The target is the TolA protein from Sphingomonadales, or possibly one domain of it.

Target sequence: MPASQIGASAKASLFQAVARQLRPHWRPVDGADREKLVSKIRFRLNPDGTLAGAPSLVGQRGETEANRAQAPRHAENAIRAVQLAAPFDLPPEYYEAWKTVTVDFDWNLSR

Starting minibinder sequence: MKFSFEYYKNLADKLKKEFGEEELKIAGFDSQQNSIIINSVVAIFEDMFYDLLKDKLSDKDAEDEAFDLAGKYADEFADAVESLGYDFN

Structure prediction before any mutation:
């Protein structure tokens, strides 16, 4: 099924399911201003939910003088969370909507 | 690139309207709401580039190139609309 034909409600449920599966593996960094860091990770999945290659850090924001030293580890922990969560358990009929996934890792995802 | 700022602005506005309050509540927090929208943008571009390439390349090569282009243009989209107050980066 082409991704453009998958409804907004189904897409929201898909990406909530991705977030739920990532959450147990996500280890945010410690320290001042930790809640301001966001690491954006993009990854490809095979139809069976396994990783189709290495996840990529495609952006990071929320760096302050107080959290700058932890920013690289924040991104590393995000990539590791994706690696540990795979294979993802997602509906195969919607594969075209989840074959490429982009996730913001932040403090709120840990909760 | 072949997409204008106006195109990116209109796409952002359209997607914000298409996702209803119920869908955004399912996603939860602001960063995950942005992820849903950026994933929709990636999927739109990936589908579009695959359609352009599938008659010219093998299925695998078309898929791989569409993935690369979709990421590139989704990142350009996010940068372009940031000045309008959207936070998809």
């Amino acid at each position: 099924m082409p991704a453009s034909q998958i409804g907004a409600s189904a897409k929201a449920s898909l990406f909530q399911a991705v977030a739920r599966q990532l959450r147990p593996h996500w280890r945010p960094v410690d320290g001042a201003d930790r809640e301001k860091l966001v690491s954006k990770i993009r990854f490809r999945l095979n139809p069976d939910g396994t990783l189709a290659g290495a996840p990529s850090l495609v952006g990071q924001r929320g760096e302050t003088e107080a959290n700058r030293a932890q920013a690289p580890r924040h991104a590393e922990n995000a990539i590791r969370a994706v690696q540990l969560a795979a294979p993802f358990d997602l509906p195969p009929e919607y594969y075209e909507a989840w074959k490429t996934v982009t996730v913001d890792f932040d403090w709120n995802l840990s909760r | 690139m072949k997409f204008s700022f106006e195109y990116y602005k209109n796409l952002a506005d359209k997607l914000k309207k298409e996702f209803g309050e119920e869908e955004l509540k399912i996603a939860g927090f602001d960063s995950q709401q942005n992820s849903i929208i950026i994933n929709s943008v990636v999927a739109i571009f990936e589908d579009m580039f695959y359609d352009l390439l599938k008659d010219k390349l093998s299925d695998k090569d078309a898929e791989d190139e569409a993935f690369d282009l979709a990421g590139k243009y989704a990142d350009e989209f996010a940068d372009a609309v940031e000045s309008l107050g959207y936070d998809f980066n």

All the structures and binding effects here were inferred by computation, and none was observed in an experiment.

We begin with Q32M, in the binder's third helix. Predicted binding improved after this change. The glutamine had made a hydrogen bond to the backbone of target D104, whereas the methionine packed against target F15 and A19. Nearby, binder S35 also came to rest on F15. A flexible, nonpolar side chain suits that hydrophobic face of a target helix, and covering it was apparently worth more than the hydrogen bond. This design became the running best.

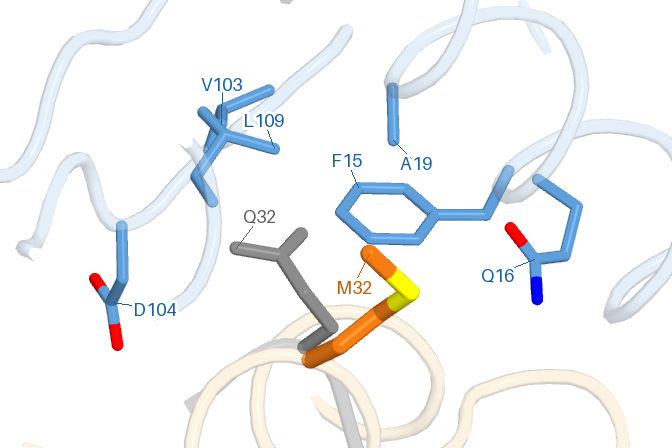
Q32M near target F15, A19 and D104, with the old side chain in gray, the new one in orange and target residues in blue. These views use one predicted model apiece and draw its polar contacts as dashes; a bond that most other predictions lack is treated as absent in the text.

The next design combined F29Y, I36V and E46N. For predicted binding, the combination was very harmful. In the second helix, binder F29 had lain against target N108 and R111, but the tyrosine found no steady partner. In the third, the smaller V36 kept target F15 and lost A12, while N46 only grazed target K99 and T100, giving up the glutamate's hydrogen bond to T100. Contact thinned in all three places, so no single change could be blamed.

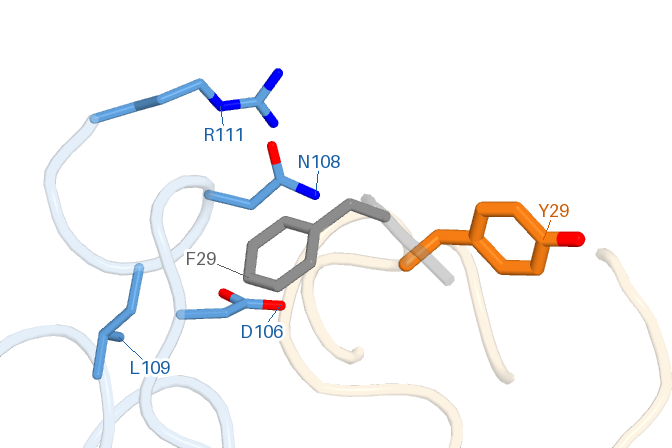
F29Y with target D106, N108, L109 and R111.

With E23D, N39A and D47N, the binder was predicted to fall far short of the running best. No reliable complex emerged. Binder E23, in the second helix, had touched target A8 and S9. In the third, N39 had packed on target F15 and T102 and hydrogen-bonded to the T102 backbone, which an alanine side chain cannot do. Binder D47 had bonded to the backbone of target A3 while sitting near the like-charged E96. Any relief from removing that charge did not rescue the combination.

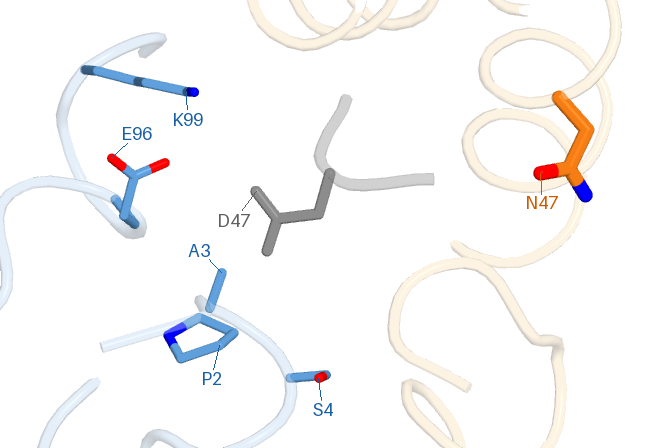
D47N laid onto the earlier design's pose, near target A3, E96 and K99.

In terms of predicted binding, E18K, I36L and F67L together were a long step backward. Again the binder had no dependable placement. E18, in its first helix, had only brushed target A8, but I36 had packed on target A12 and F15, and F67, in the fourth helix, on target R42, R44 and T100. Leucine is just as nonpolar but differently shaped, so a poorer fit was plausible, although the charge reversal could also have contributed.

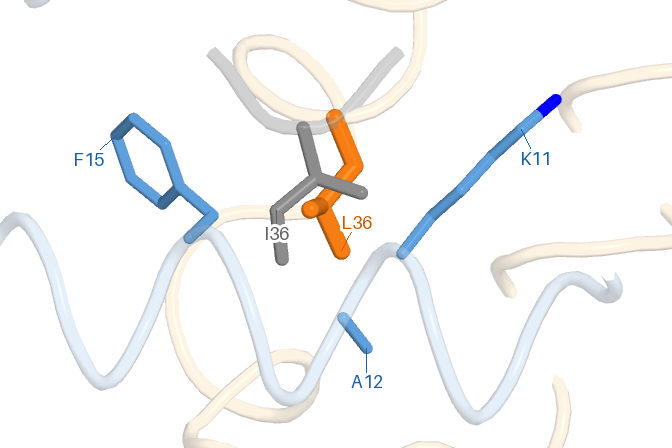
I36L laid onto the earlier design's pose, beside target K11, A12 and F15.

Then came F29Y, E46Y and E82K, and modelled binding improved. Binder Y29 packed on target L109 in place of N108 and R111. Binder Y46 lost the glutamate's hydrogen bond but lay against both target K99 and T100, where a broad ring can cover the nonpolar parts of those side chains. Position 82, in the fourth helix, had no steady contact before or after. Elsewhere, the binder gained contacts along the target strand from R42 to R44. The credit could not be divided, and all three changes entered the running best. Notice that F29Y had now appeared in both a loss and a gain.

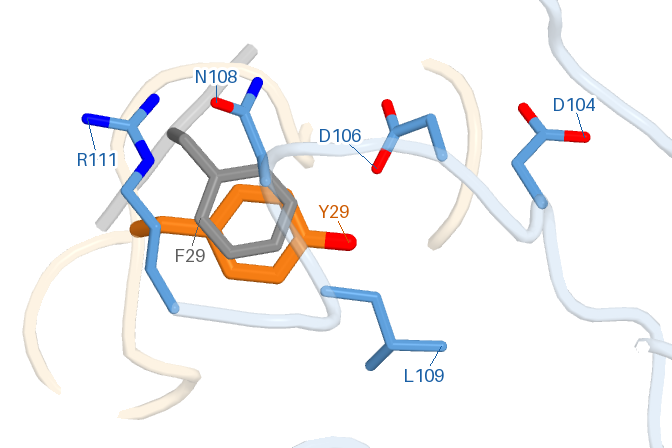
F29Y with target residues including N108, L109 and R111.

For predicted binding, K14E was inconsequential. This position in the binder's first helix had no lasting contact with the target as either lysine or glutamate, which probably explains why reversing its charge mattered so little. The running best kept its lysine.

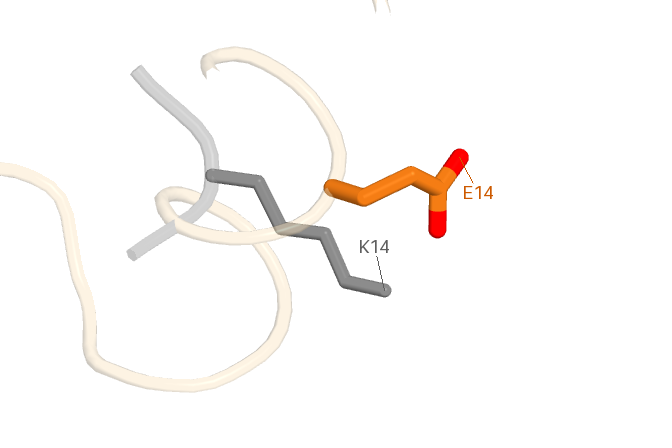
K14E, with no target residue close enough to be drawn.

With F19E, further along that helix, the binder was expected to perform far below the running best. The phenylalanine had packed against target A8 and K11, and with glutamate no credible complex formed. One might have hoped for a salt bridge to K11, but the nonpolar surface of the ring seems to have mattered more.

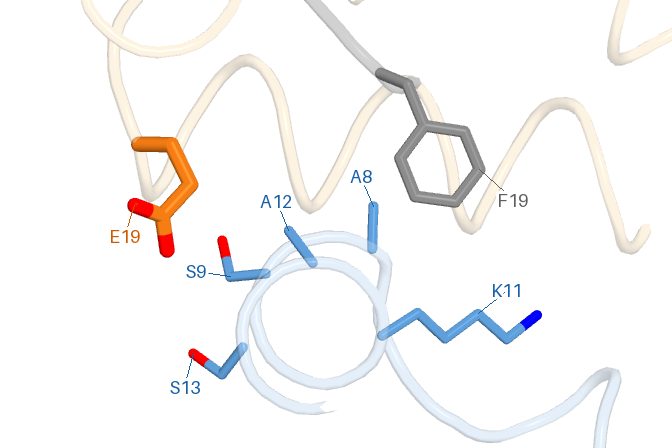
F19E laid onto the earlier design's pose, near target A8, K11 and A12.

G71E was a major setback in predicted binding. The glycine, in the binder's fourth helix, had just touched target R42, and the variant had no reliable pose. Even with an arginine nearby, an acid did not help, perhaps because there was no room for a long side chain.

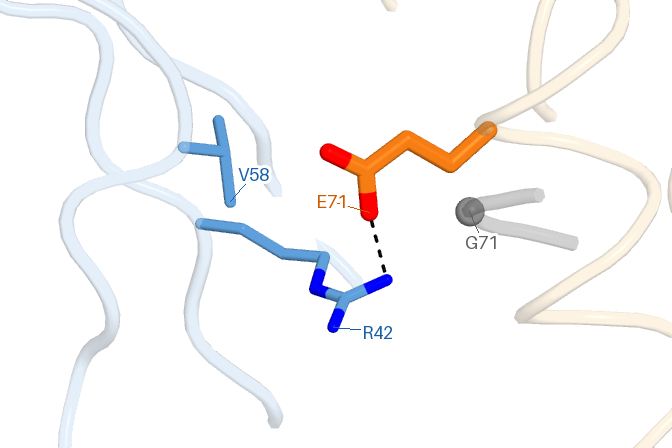
G71E with target R42 and V58.

After Y73F, predicted binding dropped sharply. The tyrosine, also in the fourth helix, had no steady contact with the target, yet removing its hydroxyl left the complex unresolved. The contacts did not explain this, though an effect on the binder's own fold was possible.

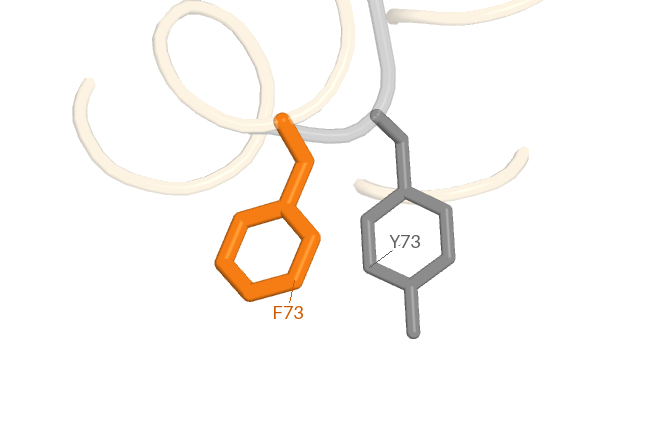
Y73F laid onto the earlier design's pose, with no target residue close enough to be drawn.

The trio of A27Q, I36A and A43Y was very damaging to computed binding. No convincing arrangement was found. Binder A27 had skimmed target A12 and Q16, and binder A43 had skimmed target A3, A97 and T100, so larger residues may have crowded the interface. Meanwhile, I36A removed most of a side chain that had rested on target F15. Either crowding or lost packing could have been responsible.

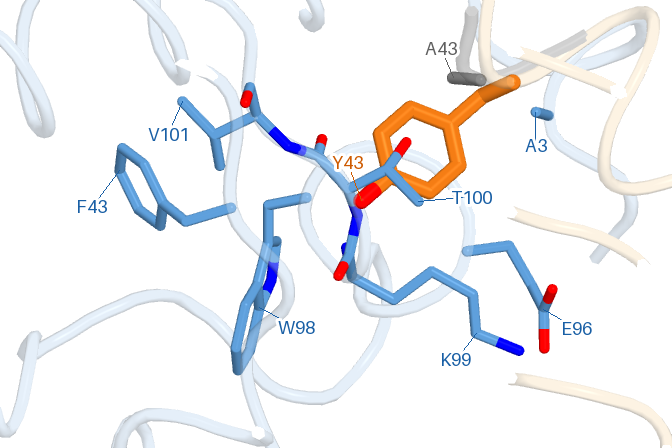
A43Y laid onto the earlier design's pose, near target A3, E96, K99 and T100.

Carrying E23Y, the binder was predicted to underperform the running best. The glutamate had packed on target A8 and hydrogen-bonded to S9, while the tyrosine held on to neither. New hydrogen bonds from binder S31 and N34 to target D106 and D104 apparently did not make up for this and for contacts lost at target R42 and R44.

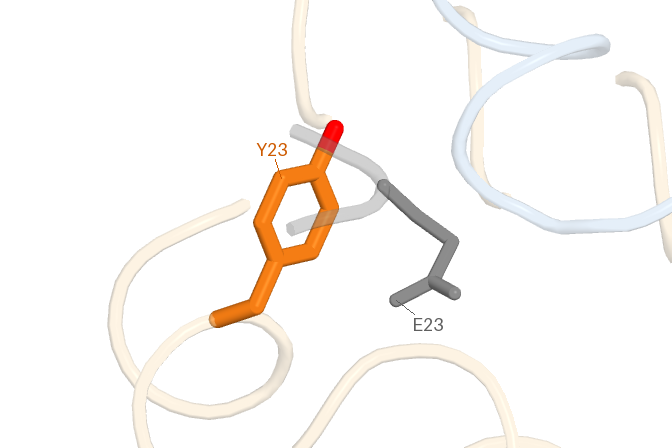
E23Y with the old binder laid onto the new pose and no target residue close enough to be drawn.

In modelled binding, F67E was a large step down from the running best. The binder's phenylalanine had spread across target R42, F43, R44 and T100, and the glutamate version could not be placed with confidence. Arginines offer flat surfaces and nonpolar stems as well as charge, and this patch seemed to prefer a ring to an opposite charge.

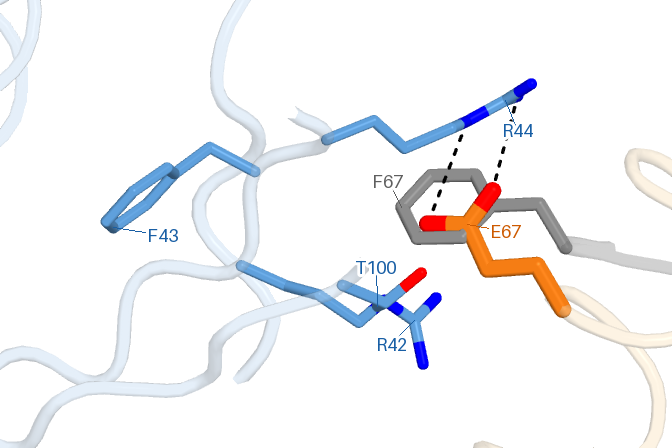
F67E with target R42, F43, R44 and T100.

Predicted binding was reduced after F19L. Where the binder's ring had packed on target A8 and K11, leucine barely reached A8, and binder E23 lost its contact with A8 too. The loss was milder than with glutamate, suggesting that this position benefited from both nonpolar character and the reach of the ring.

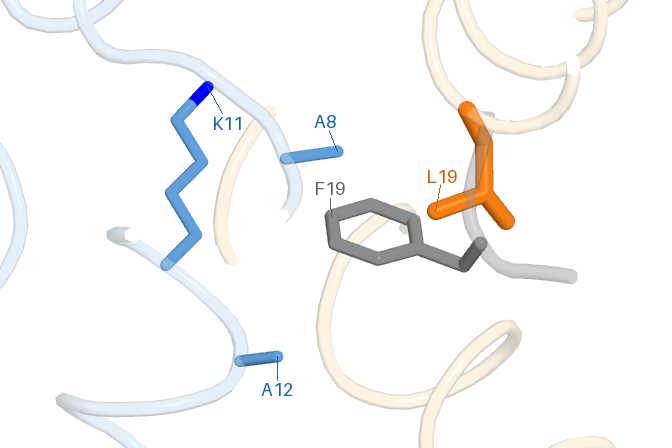
F19L with target A8, K11 and A12.

Combining F19L with A27M and Y46V was severely harmful to predicted binding. This time no trustworthy pose remained. Since F19L alone had cost less, the other changes probably added to the damage. Methionine may have been too bulky beside target A12 and Q16, and valine too short to replace the tyrosine on target K99 and T100.

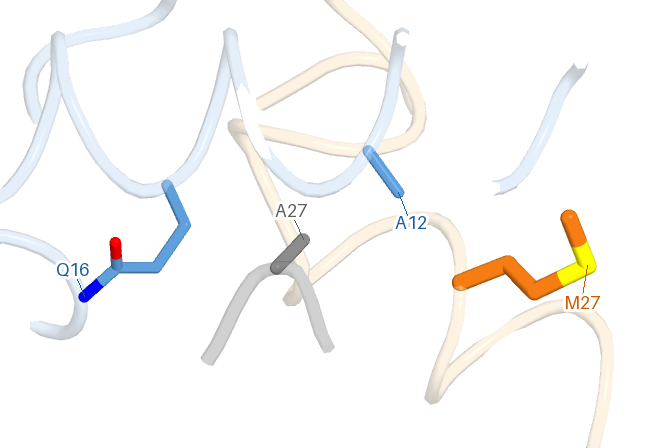
A27M laid onto the earlier design's pose, beside target A12 and Q16.

With F67Q, the binder was predicted to trail the running best by a wide margin. The glutamine still touched target R44, and it made hydrogen bonds to target T100 and the K99 backbone. But the ring's packing on R42 and F43 was gone, and binder I36, V42 and Y46 each lost packing as well. As with glutamate, a polar side chain seemed a poor substitute for broad aromatic contact.

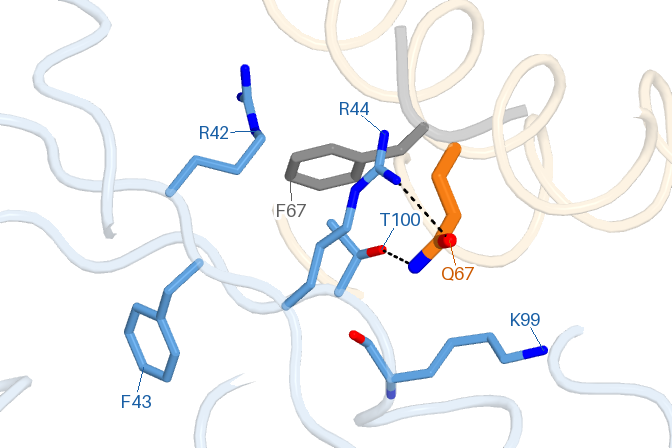
F67Q with target R42, F43, R44, K99 and T100.

E23D, now on its own, was a step backward in predicted binding. The shorter aspartate kept the charge and the hydrogen bond to target S9, but packed on S9 in place of A8, and binder V42 lost target R42. Taken with the tyrosine result, this suggested that glutamate's length and polar tip fitted this spot best of the three.

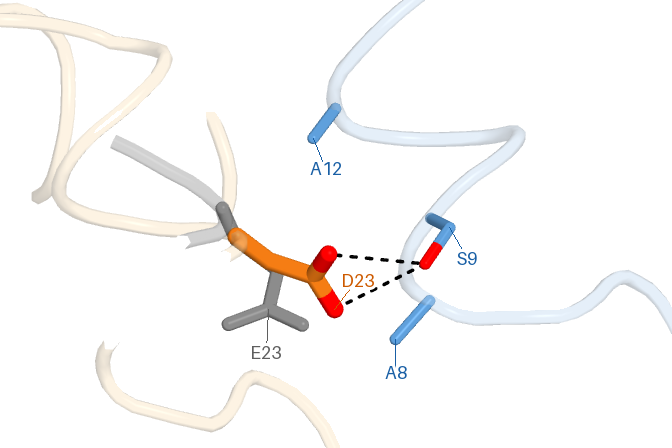
E23D with target A8, S9 and A12.

Computed binding fell steeply after A74G. The alanine, in the binder's fourth helix, had only a faint contact with target R42, and glycine had no steady one. That seems too little to explain the drop. Glycine tends to destabilize helices, so it may have loosened the one carrying binder F67.

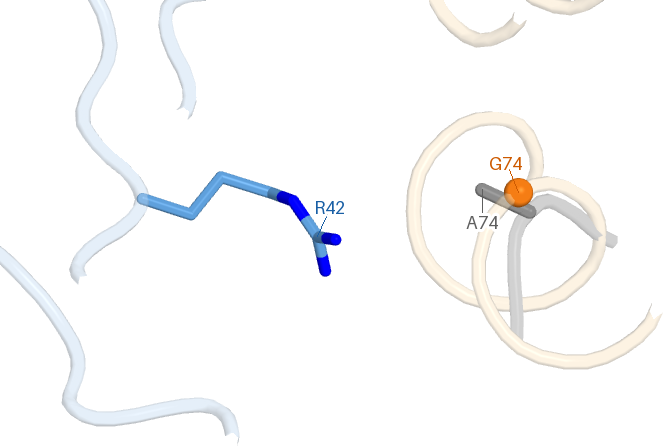
A74G beside target R42.

For predicted binding, I26K was beneficial. The isoleucine, in the binder's second helix, had packed on target S9, A12 and S13, while the lysine made no steady contact. The gains lay elsewhere: binder E18 formed a salt bridge with target K11, and binder S31 and N34 hydrogen-bonded to target D106 and D104, although a few other contacts were lost. The binder may have settled slightly differently, but the lysine's own contacts did not explain the improvement. This design became the running best.

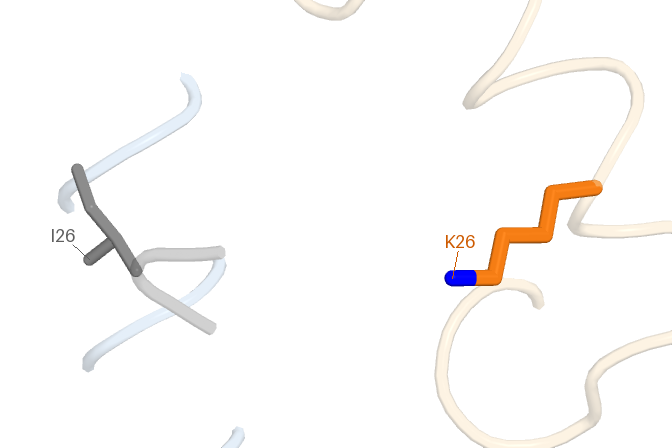
I26K with the old binder laid onto the new pose and no target residue close enough to be drawn.

That design was the best overall, carrying I26K, F29Y, Q32M, E46Y and E82K. It had a confidently modelled interface and was predicted to bind far better than the starting design.

Final sequence: MKFSFEYYKNLADKLKKEFGEEELKKAGYDSMQNSIIINSVVAIFYDMFYDLLKDKLSDKDAEDEAFDLAGKYADEFADAVKSLGYDFN

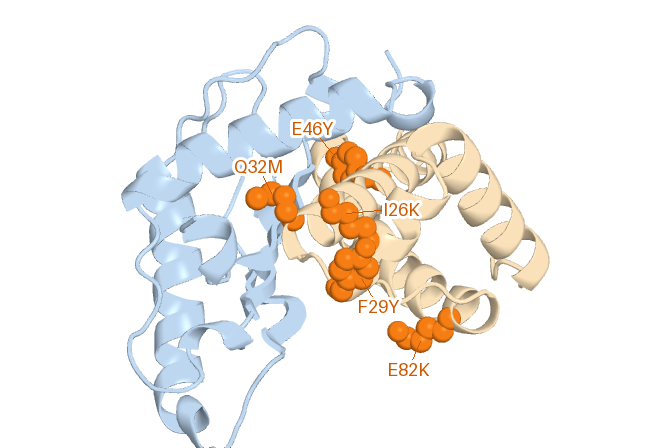
The whole final complex, with the target in pale blue, the binder in pale orange and the side chains that differ from the start as orange spheres.

So what did this target want? The predictions favored nonpolar packing in two regions. On the target helix running from A8 to A19, they favored a binder with phenylalanine at 19 and methionine at 32, alongside isoleucine at 36, which was only ever changed in combinations. On the target strands around R42, R44 and T100, they favored phenylalanine at binder position 67. Tyrosine at 46 covered target K99 and T100, though its own contribution was never isolated.

Polar contacts completed the modelled interface. Binder S31, N34, S35 and N39 hydrogen-bonded along the target's T102 to D106 stretch, and binder E18 and D64 paired with target K11 and R44. Glutamate was preferred at binder position 23, and lysine over isoleucine at 26.

The predictions argued against trading the binder's rings at 19 and 67 for smaller or polar side chains, even when an opposite charge or a hydrogen bond was on offer. They also favored leaving binder G71, Y73 and A74 alone despite their scant contact with the target and, less certainly, keeping positions 27 and 43 small.